Redesigning a minibinder against a bacterial nucleotidyltransferase family protein

The target is a bacterial nucleotidyltransferase family protein.

Target sequence: MKLTREYVLEQLEQHAEELRAFGVTRIGLFGSVARGEASEDSDLDFVIELKEYTSDAFFDTAFFLEDLFGCKVDIGTIRSIRPELKDQILSEAVYAETI

Starting binder: SIMRKIKIMVRSILFQAGLMMTGPISEETMAYLFEDVKLLKEIMKEAGISEEIIKIVEEIEKILEKALEEKEFKEEVLKKVREKAKKIQELLEQ

Co-folded model of the target and the binder:
Amino acid sequence: MKLTREYVLEQLEQHAEELRAFGVTRIGLFGSVARGEASEDSDLDFVIELKEYTSDAFFDTAFFLEDLFGCKVDIGTIRSIRPELKDQILSEAVYAETI
Amino acid sequence: SIMRKIKIMVRSILFQAGLMMTGPISEETMAYLFEDVKLLKEIMKEAGISEEIIKIVEEIEKILEKALEEKEFKEEVLKKVREKAKKIQELLEQ
């Protein structure tokens, strides 16, 4: 199945409770898939915010997303992004509920 | 598995360093990247990763430590980090 922006965002919404259970408070799709420029070889790029930045929360989220989409994922954290880019990245994204 | 964690962390470091280069680079974001690299090193040691790869991650750690100590938050620092992380990625895929 070819991964589209719409499909990825729909899946994130459908699995929001699992993402919240890992501690994810915000998740955004980024990169070529988010821009509608993905090829069949494209990785999925996500930017996440975690309630607590623990290694367990990070890896649980990464494993879940790779298993869900069947491809490699690149995970960045929102705390690592300068504030002026946050609105741009988050406007391309679907969000898990905030705490 | 621990190898899966290692590969994910290497990709994450590459991705975050790339995001940081899209604008002004802050001490705070450099410090978070440094913490991620230190965690990667510890996971690699736990997994028994080859000394060749461990030395490369130690080089990244030293680059970031020096940048934080000297307050040098520059694109060239992040380019070096990405270059070495790509090397690690290549070696892990052998």

All structures and binding outcomes here are computed predictions, not laboratory measurements.

The first trial makes the binder replacements S26Y and T29P, and ranks better than the start. Ser26, in the loop after helix 1, has no lasting contact, whereas tyrosine lies against the target's Arg82, Pro83 and Glu84 and hydrogen-bonds to Glu84. Proline, early in helix 2, touches target Ser80 as threonine did. The ring's reach is the likelier explanation, though the effects are not separated. This design becomes the incumbent.

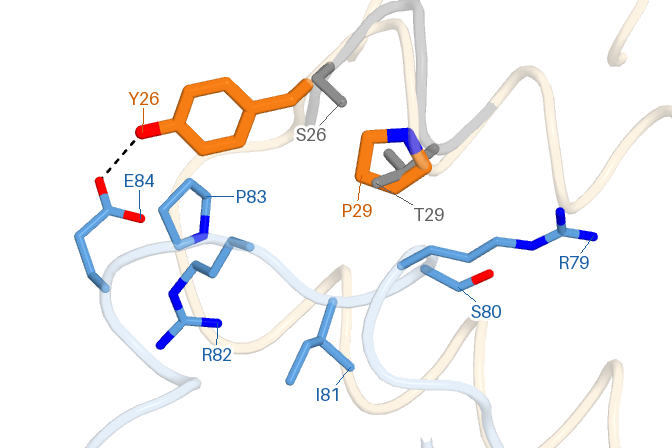
S26Y and T29P beside target Arg79 to Glu84, with old side chains gray, new ones orange and target residues blue. These views use one predicted model apiece and draw its polar contacts as dashes; a bond that most other predictions lack is treated as absent in the text.

Next come S1W and G23W, a large predicted loss. Position 1 only grazes target Phe63 either way. The loop tryptophan reaches the target's Leu85, Ile89 and Glu92, but binder Thr22 and Tyr26 lose their hydrogen bonds to target Arg82 and Glu84. The loop may need glycine's flexibility to place those neighbours.

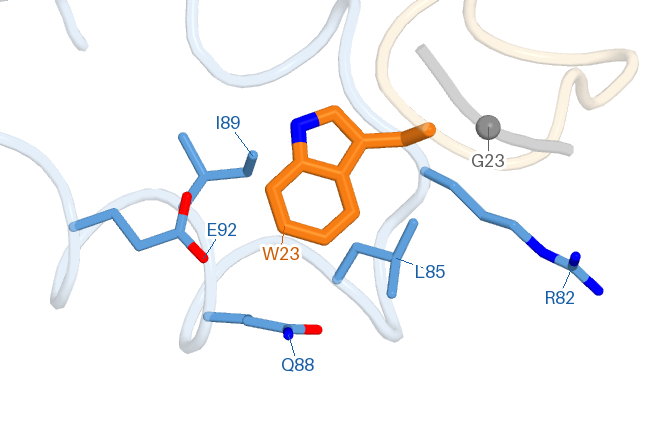
G23W with target Arg82, Leu85, Ile89 and Glu92.

With S12K and I43M the ranking hardly moves, so the incumbent stays. In helix 1, lysine trades serine's hydrogen bond to the backbone of target Ile75 for packing against target Phe58, perhaps an even exchange. In helix 2, methionine preserves the hydrophobic contact with target Phe59.

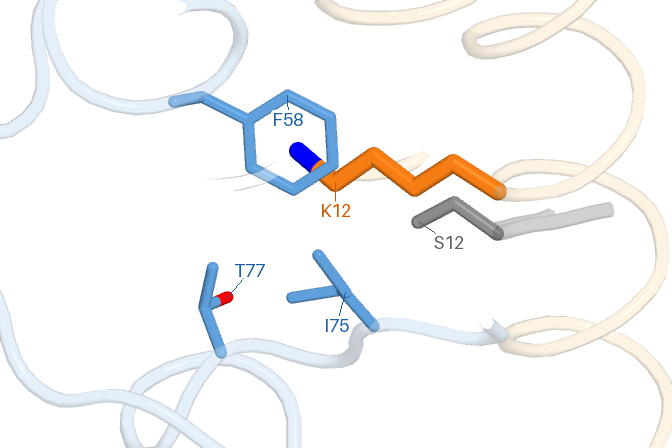
S12K with target Phe58, Ile75 and Thr77.

P29Y and L39Q, both in helix 2, score far below the incumbent. Tyrosine meets target Ser80 as proline did, and glutamine turns a glancing contact with target Ser55 into a hydrogen bond, but binder Ile43 leaves target Phe59. Either losing proline's rigidity or putting a polar group near that aromatic surface could be responsible.

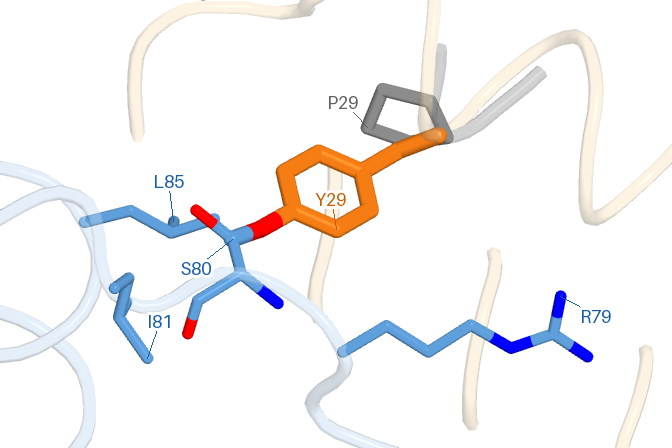
P29Y with target Arg79, Ser80 and Ile81.

After F15W and T22Q in helix 1, the modelled interface deteriorates. The larger ring picks up the target's Phe30 and Ile81 but gives up its Asp45 and Val47, while binder Gln16 loses its hold on target Gly76 and Thr77, suggesting crowding. Glutamine at 22 also fails to reproduce threonine's hydrogen bond to target Arg82.

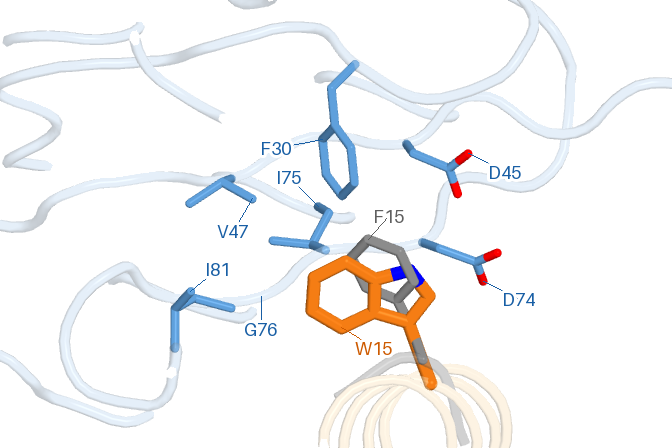
F15W with target Phe30, Asp45, Val47 and Ile81.

The pair Q16N and Y26M ranks worse. The shorter amide still hydrogen-bonds to the target's Thr77 backbone and Ser80, although its packing moves from target Gly76 to Ser80. Methionine retains target Arg82 but not Pro83 or Glu84, and the bond from binder Thr22 disappears. A looser loop seems the likelier cost.

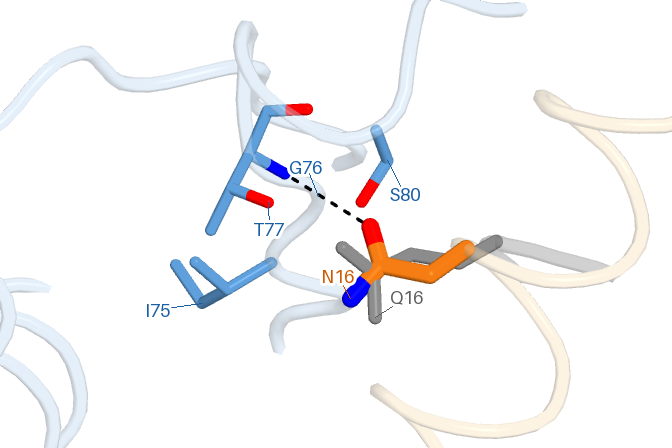
Q16N with target Gly76, Thr77 and Ser80.

R11A with Y32E is expected to hurt considerably. Binder Arg11, midway along helix 1, forms salt bridges with the target's Glu66 and Asp74 and hydrogen-bonds to its Val73 backbone; alanine can do none of this. The binder's loop loses contacts too. Glutamate in helix 2 adds a salt bridge to target Arg79, where tyrosine only packed, but apparently cannot compensate.

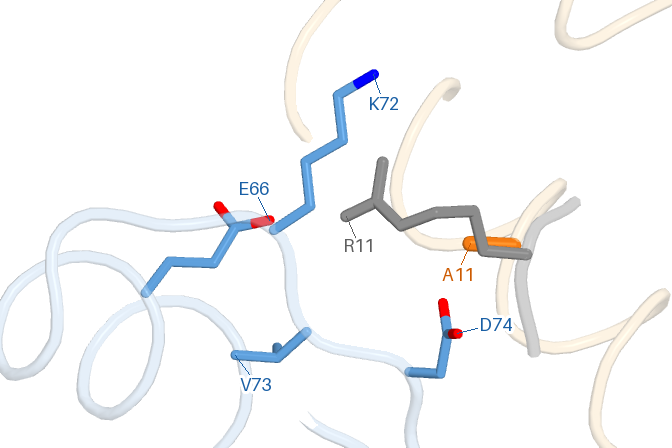
R11A with target Glu66, Lys72, Val73 and Asp74.

The next trial, K7D and I43L, gives a predicted gain. Lys7 in helix 1 has no stable partner, whereas aspartate pairs with target Lys72, despite lying near the like charge of target Glu66. Leucine keeps isoleucine's contact with target Phe59, and binder Met9 and Leu39 now settle against target Phe58 and Phe59, respectively. Charge pairing and snugger packing may both contribute, and both replacements pass into the new incumbent.

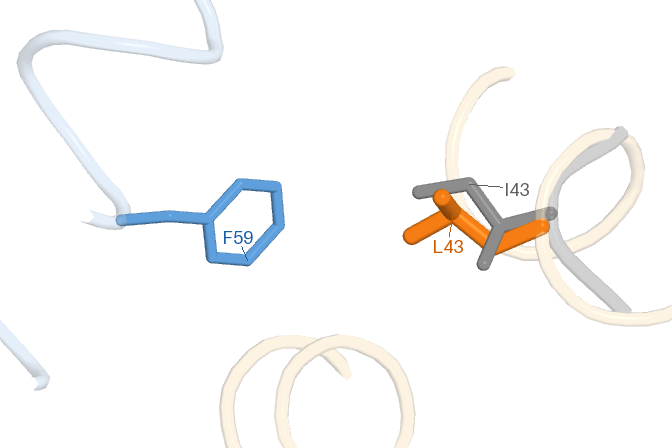
I43L with target Phe59.

I8T and M21A, both in helix 1, come out level with that incumbent and are not kept. Threonine holds on to the target's Phe58 and Phe59 but loses isoleucine's contacts with its Ala62, Phe63 and Glu66. Position 21 has no regular partner before or after. The contacts do not explain why the lost packing is tolerated.

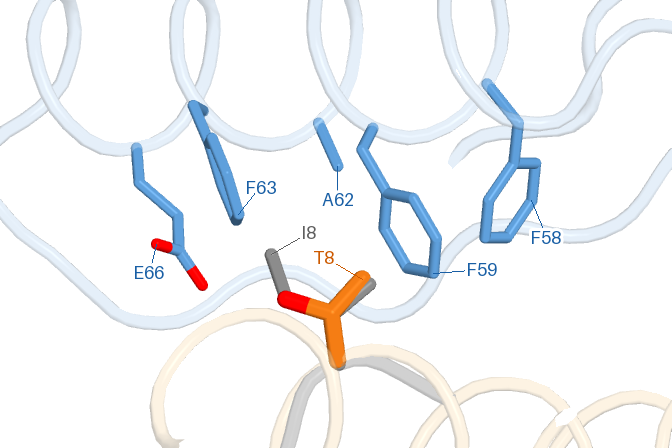
I8T with target Phe58, Phe59, Ala62, Phe63 and Glu66.

Combining F15L with E76S makes no appreciable difference, and the incumbent stands. Leucine still covers the target's Phe30, Asp74 and Ile75, though no longer its Asp45, Val47 or Gly76, so a smaller hydrophobic group appears sufficient. Binder position 76, in helix 4, lies outside the interface.

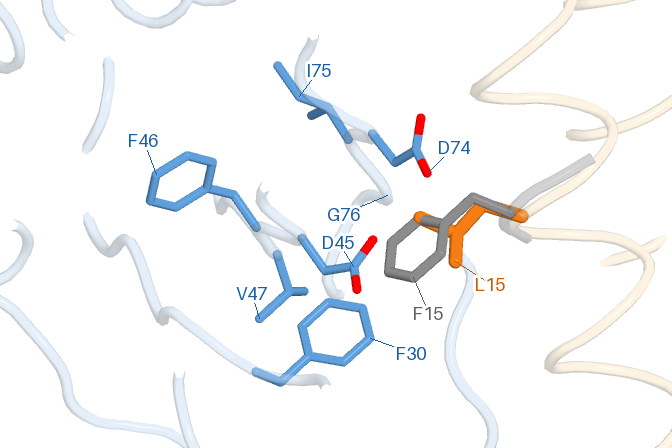
F15L with target Phe30, Val47, Asp74 and Ile75.

S1T and R4A together score below the incumbent. Position 1 remains marginal. Binder Arg4, near the start of helix 1, makes salt bridges to the target's Glu66 and Asp67 and a hydrogen bond to its Phe63 backbone. Alanine keeps only the packing against that phenylalanine, which points to the missing polar interactions as the cause.

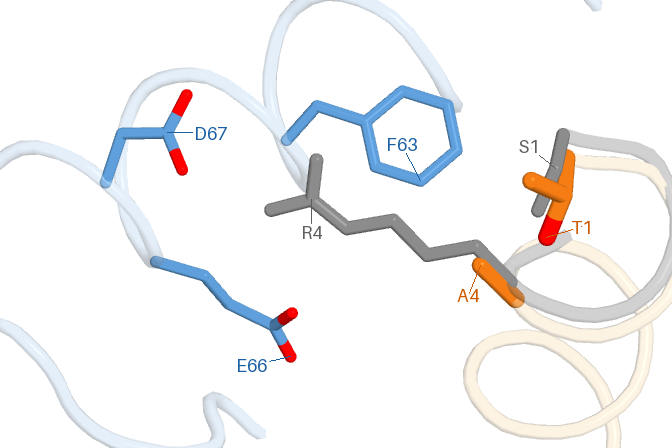
R4A and S1T with target Phe63, Glu66 and Asp67.

F15L returns with T22E, roughly tying the incumbent without displacing it. Leucine makes the same reduced contacts as before. Glutamate might seem a natural partner for target Arg82, yet it only brushes that residue, and threonine's hydrogen bond is lost at no evident net cost.

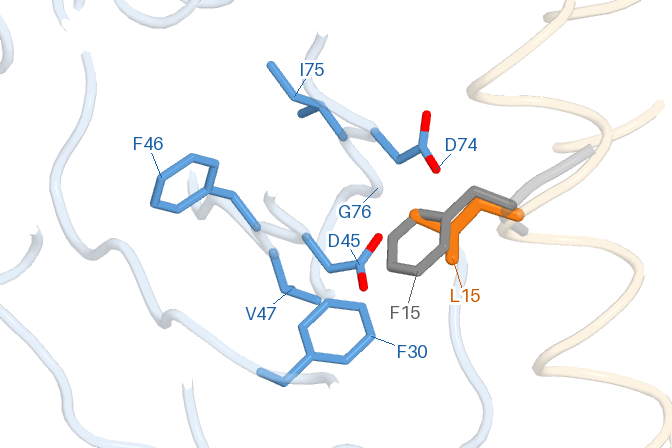
F15L with target Phe30, Asp45 and Asp74 to Gly76.

Paired with A85G, F15L again leaves the ranking essentially unchanged, and neither is adopted. Binder position 85 in helix 4 does not engage the target. Leucine sits as before, while binder Leu19 picks up target Leu85. The repeated result suggests that position 15 need not be aromatic.

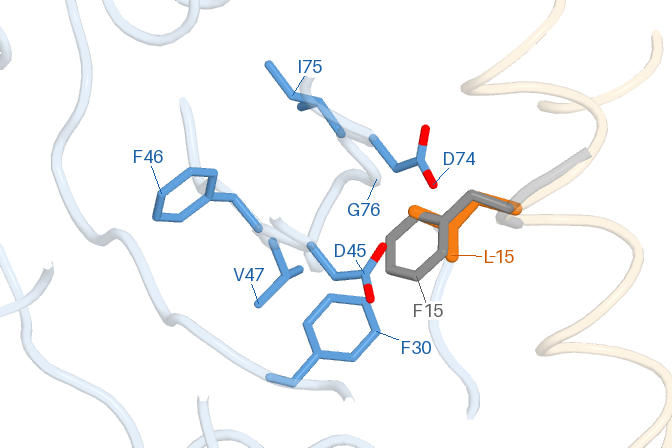
F15L with target Phe30, Phe46, Val47 and Ile75.

Bringing I8T and T22E together produces a predicted loss. Threonine again sheds the target's Ala62, Phe63 and Glu66, while target Arg82 loses its hydrogen bonds to both binder position 22 and the backbone of binder Leu19. Each replacement was tolerated in another pairing, so loosening both ends of helix 1 at once may be too much.

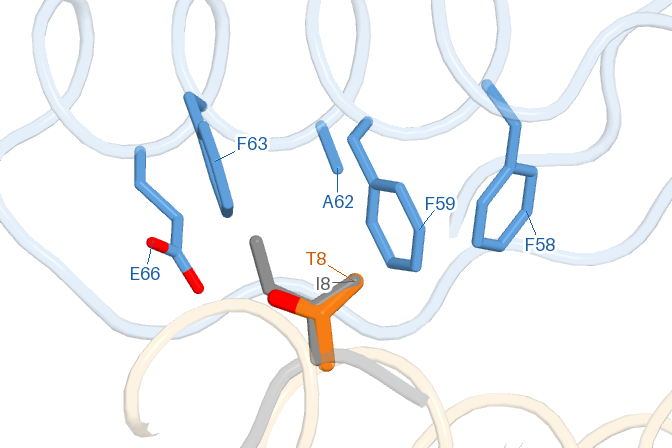
I8T with target Phe58, Phe59, Ala62 and Phe63.

The design carrying R4N and L19F ranks far worse. Asparagine, like alanine, touches target Phe63 without arginine's polar bonds. Late in helix 1, phenylalanine keeps target Phe30 and reaches target Ile89, but the backbone bond to target Arg82 goes, as do the hydrogen bonds from binder Thr22 and Tyr26. The ring may displace the adjoining loop, compounding the loss of arginine.

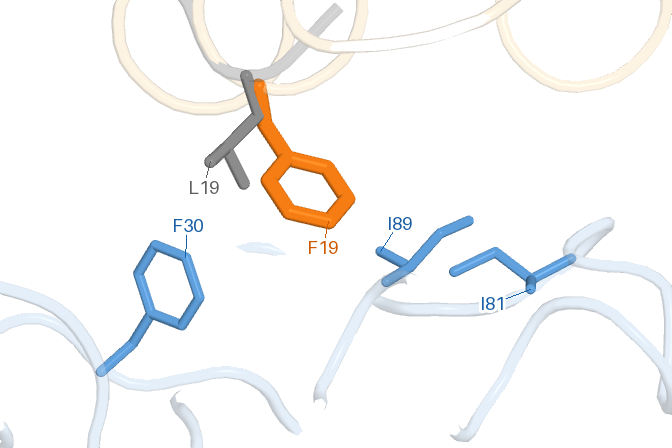
L19F with target Phe30, Ile81 and Ile89.

With S1Y and I8W, the modelled interface deteriorates sharply. Tyrosine rests against target Phe63, which serine only skimmed. Tryptophan gains the target's Ile75 but leaves its Phe58 and Glu66. Nearby, binder Arg4 loses its bond to the target backbone and binder Asp7 its salt bridge, as though the bulky ring pries this part of the helix out of position.

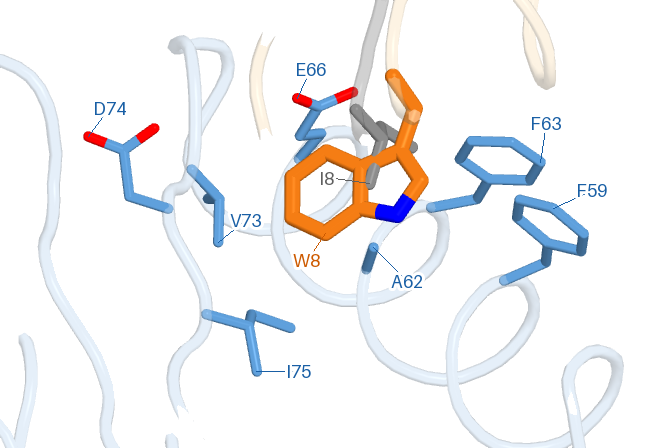
I8W with target Phe59, Ala62, Phe63 and Ile75.

R4Y and the reversion L43I are expected to hurt. Tyrosine lies against the target's Phe63 and Glu66 and hydrogen-bonds to the latter, but cannot supply arginine's salt bridges, and binder Asp7 parts from target Lys72. Isoleucine still touches target Phe59. The missing positive charge is a plausible cause, though the reversion may contribute.

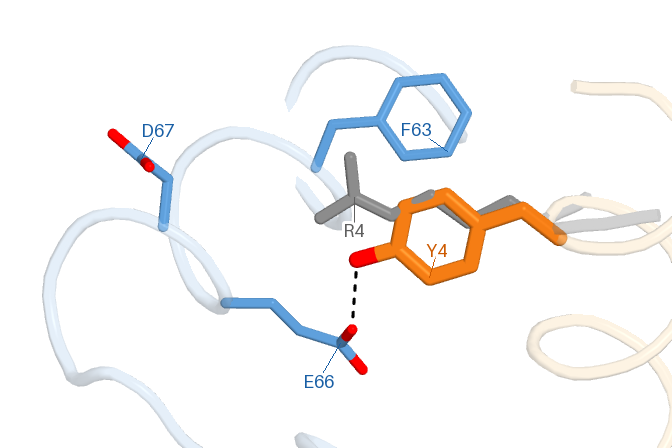
R4Y with target Phe63, Glu66 and Asp67.

The best design overall carries K7D, S26Y, T29P and I43L. It ranks far better than the start, and its interface is predicted with confidence.

Final binder: SIMRKIDIMVRSILFQAGLMMTGPIYEEPMAYLFEDVKLLKELMKEAGISEEIIKIVEEIEKILEKALEEKEFKEEVLKKVREKAKKIQELLEQ

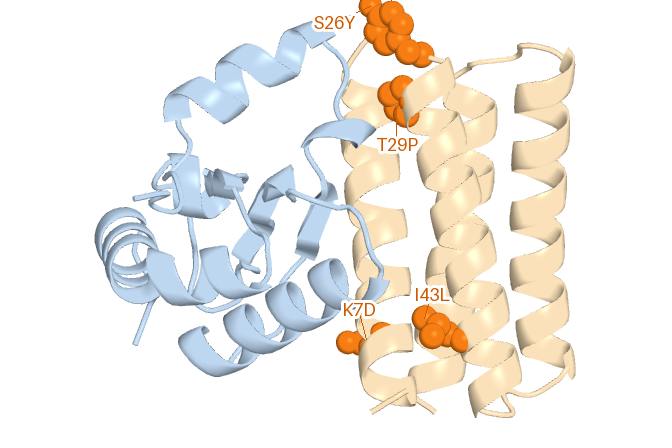
The final complex, with the target pale blue, the binder pale orange and side chains that differ from the start as orange spheres.

The predictions favor a binder whose first helix carries most of the interface, combining moderately sized hydrophobic groups with matched charges. Binder Ile8, Met9, Leu39 and Leu43 cover the patch formed by target Phe58, Phe59 and Phe63, while phenylalanine or leucine at 15 and leucine at 19 meet target Phe30. Long, positive arginines at 4 and 11 suit the target's Glu66, Asp67, Asp43 and Asp74 and also bond to its backbone. Aspartate at 7 complements target Lys72.

Farther along, the favored design uses binder Gln16 and Thr22 as hydrogen-bonding partners for the target's Thr77, Ser80 and Arg82, and lays binder Tyr26 across target Arg82 to Glu84, with Gly23 and Pro29 flanking it in the binder. Since replacements came in pairs, these individual preferences are inferred. The predictions argue against removing either arginine, placing tryptophan at 8, 15 or 23, or putting phenylalanine at 19: in each of those bulkier designs, new packing comes with the loss of existing hydrogen bonds.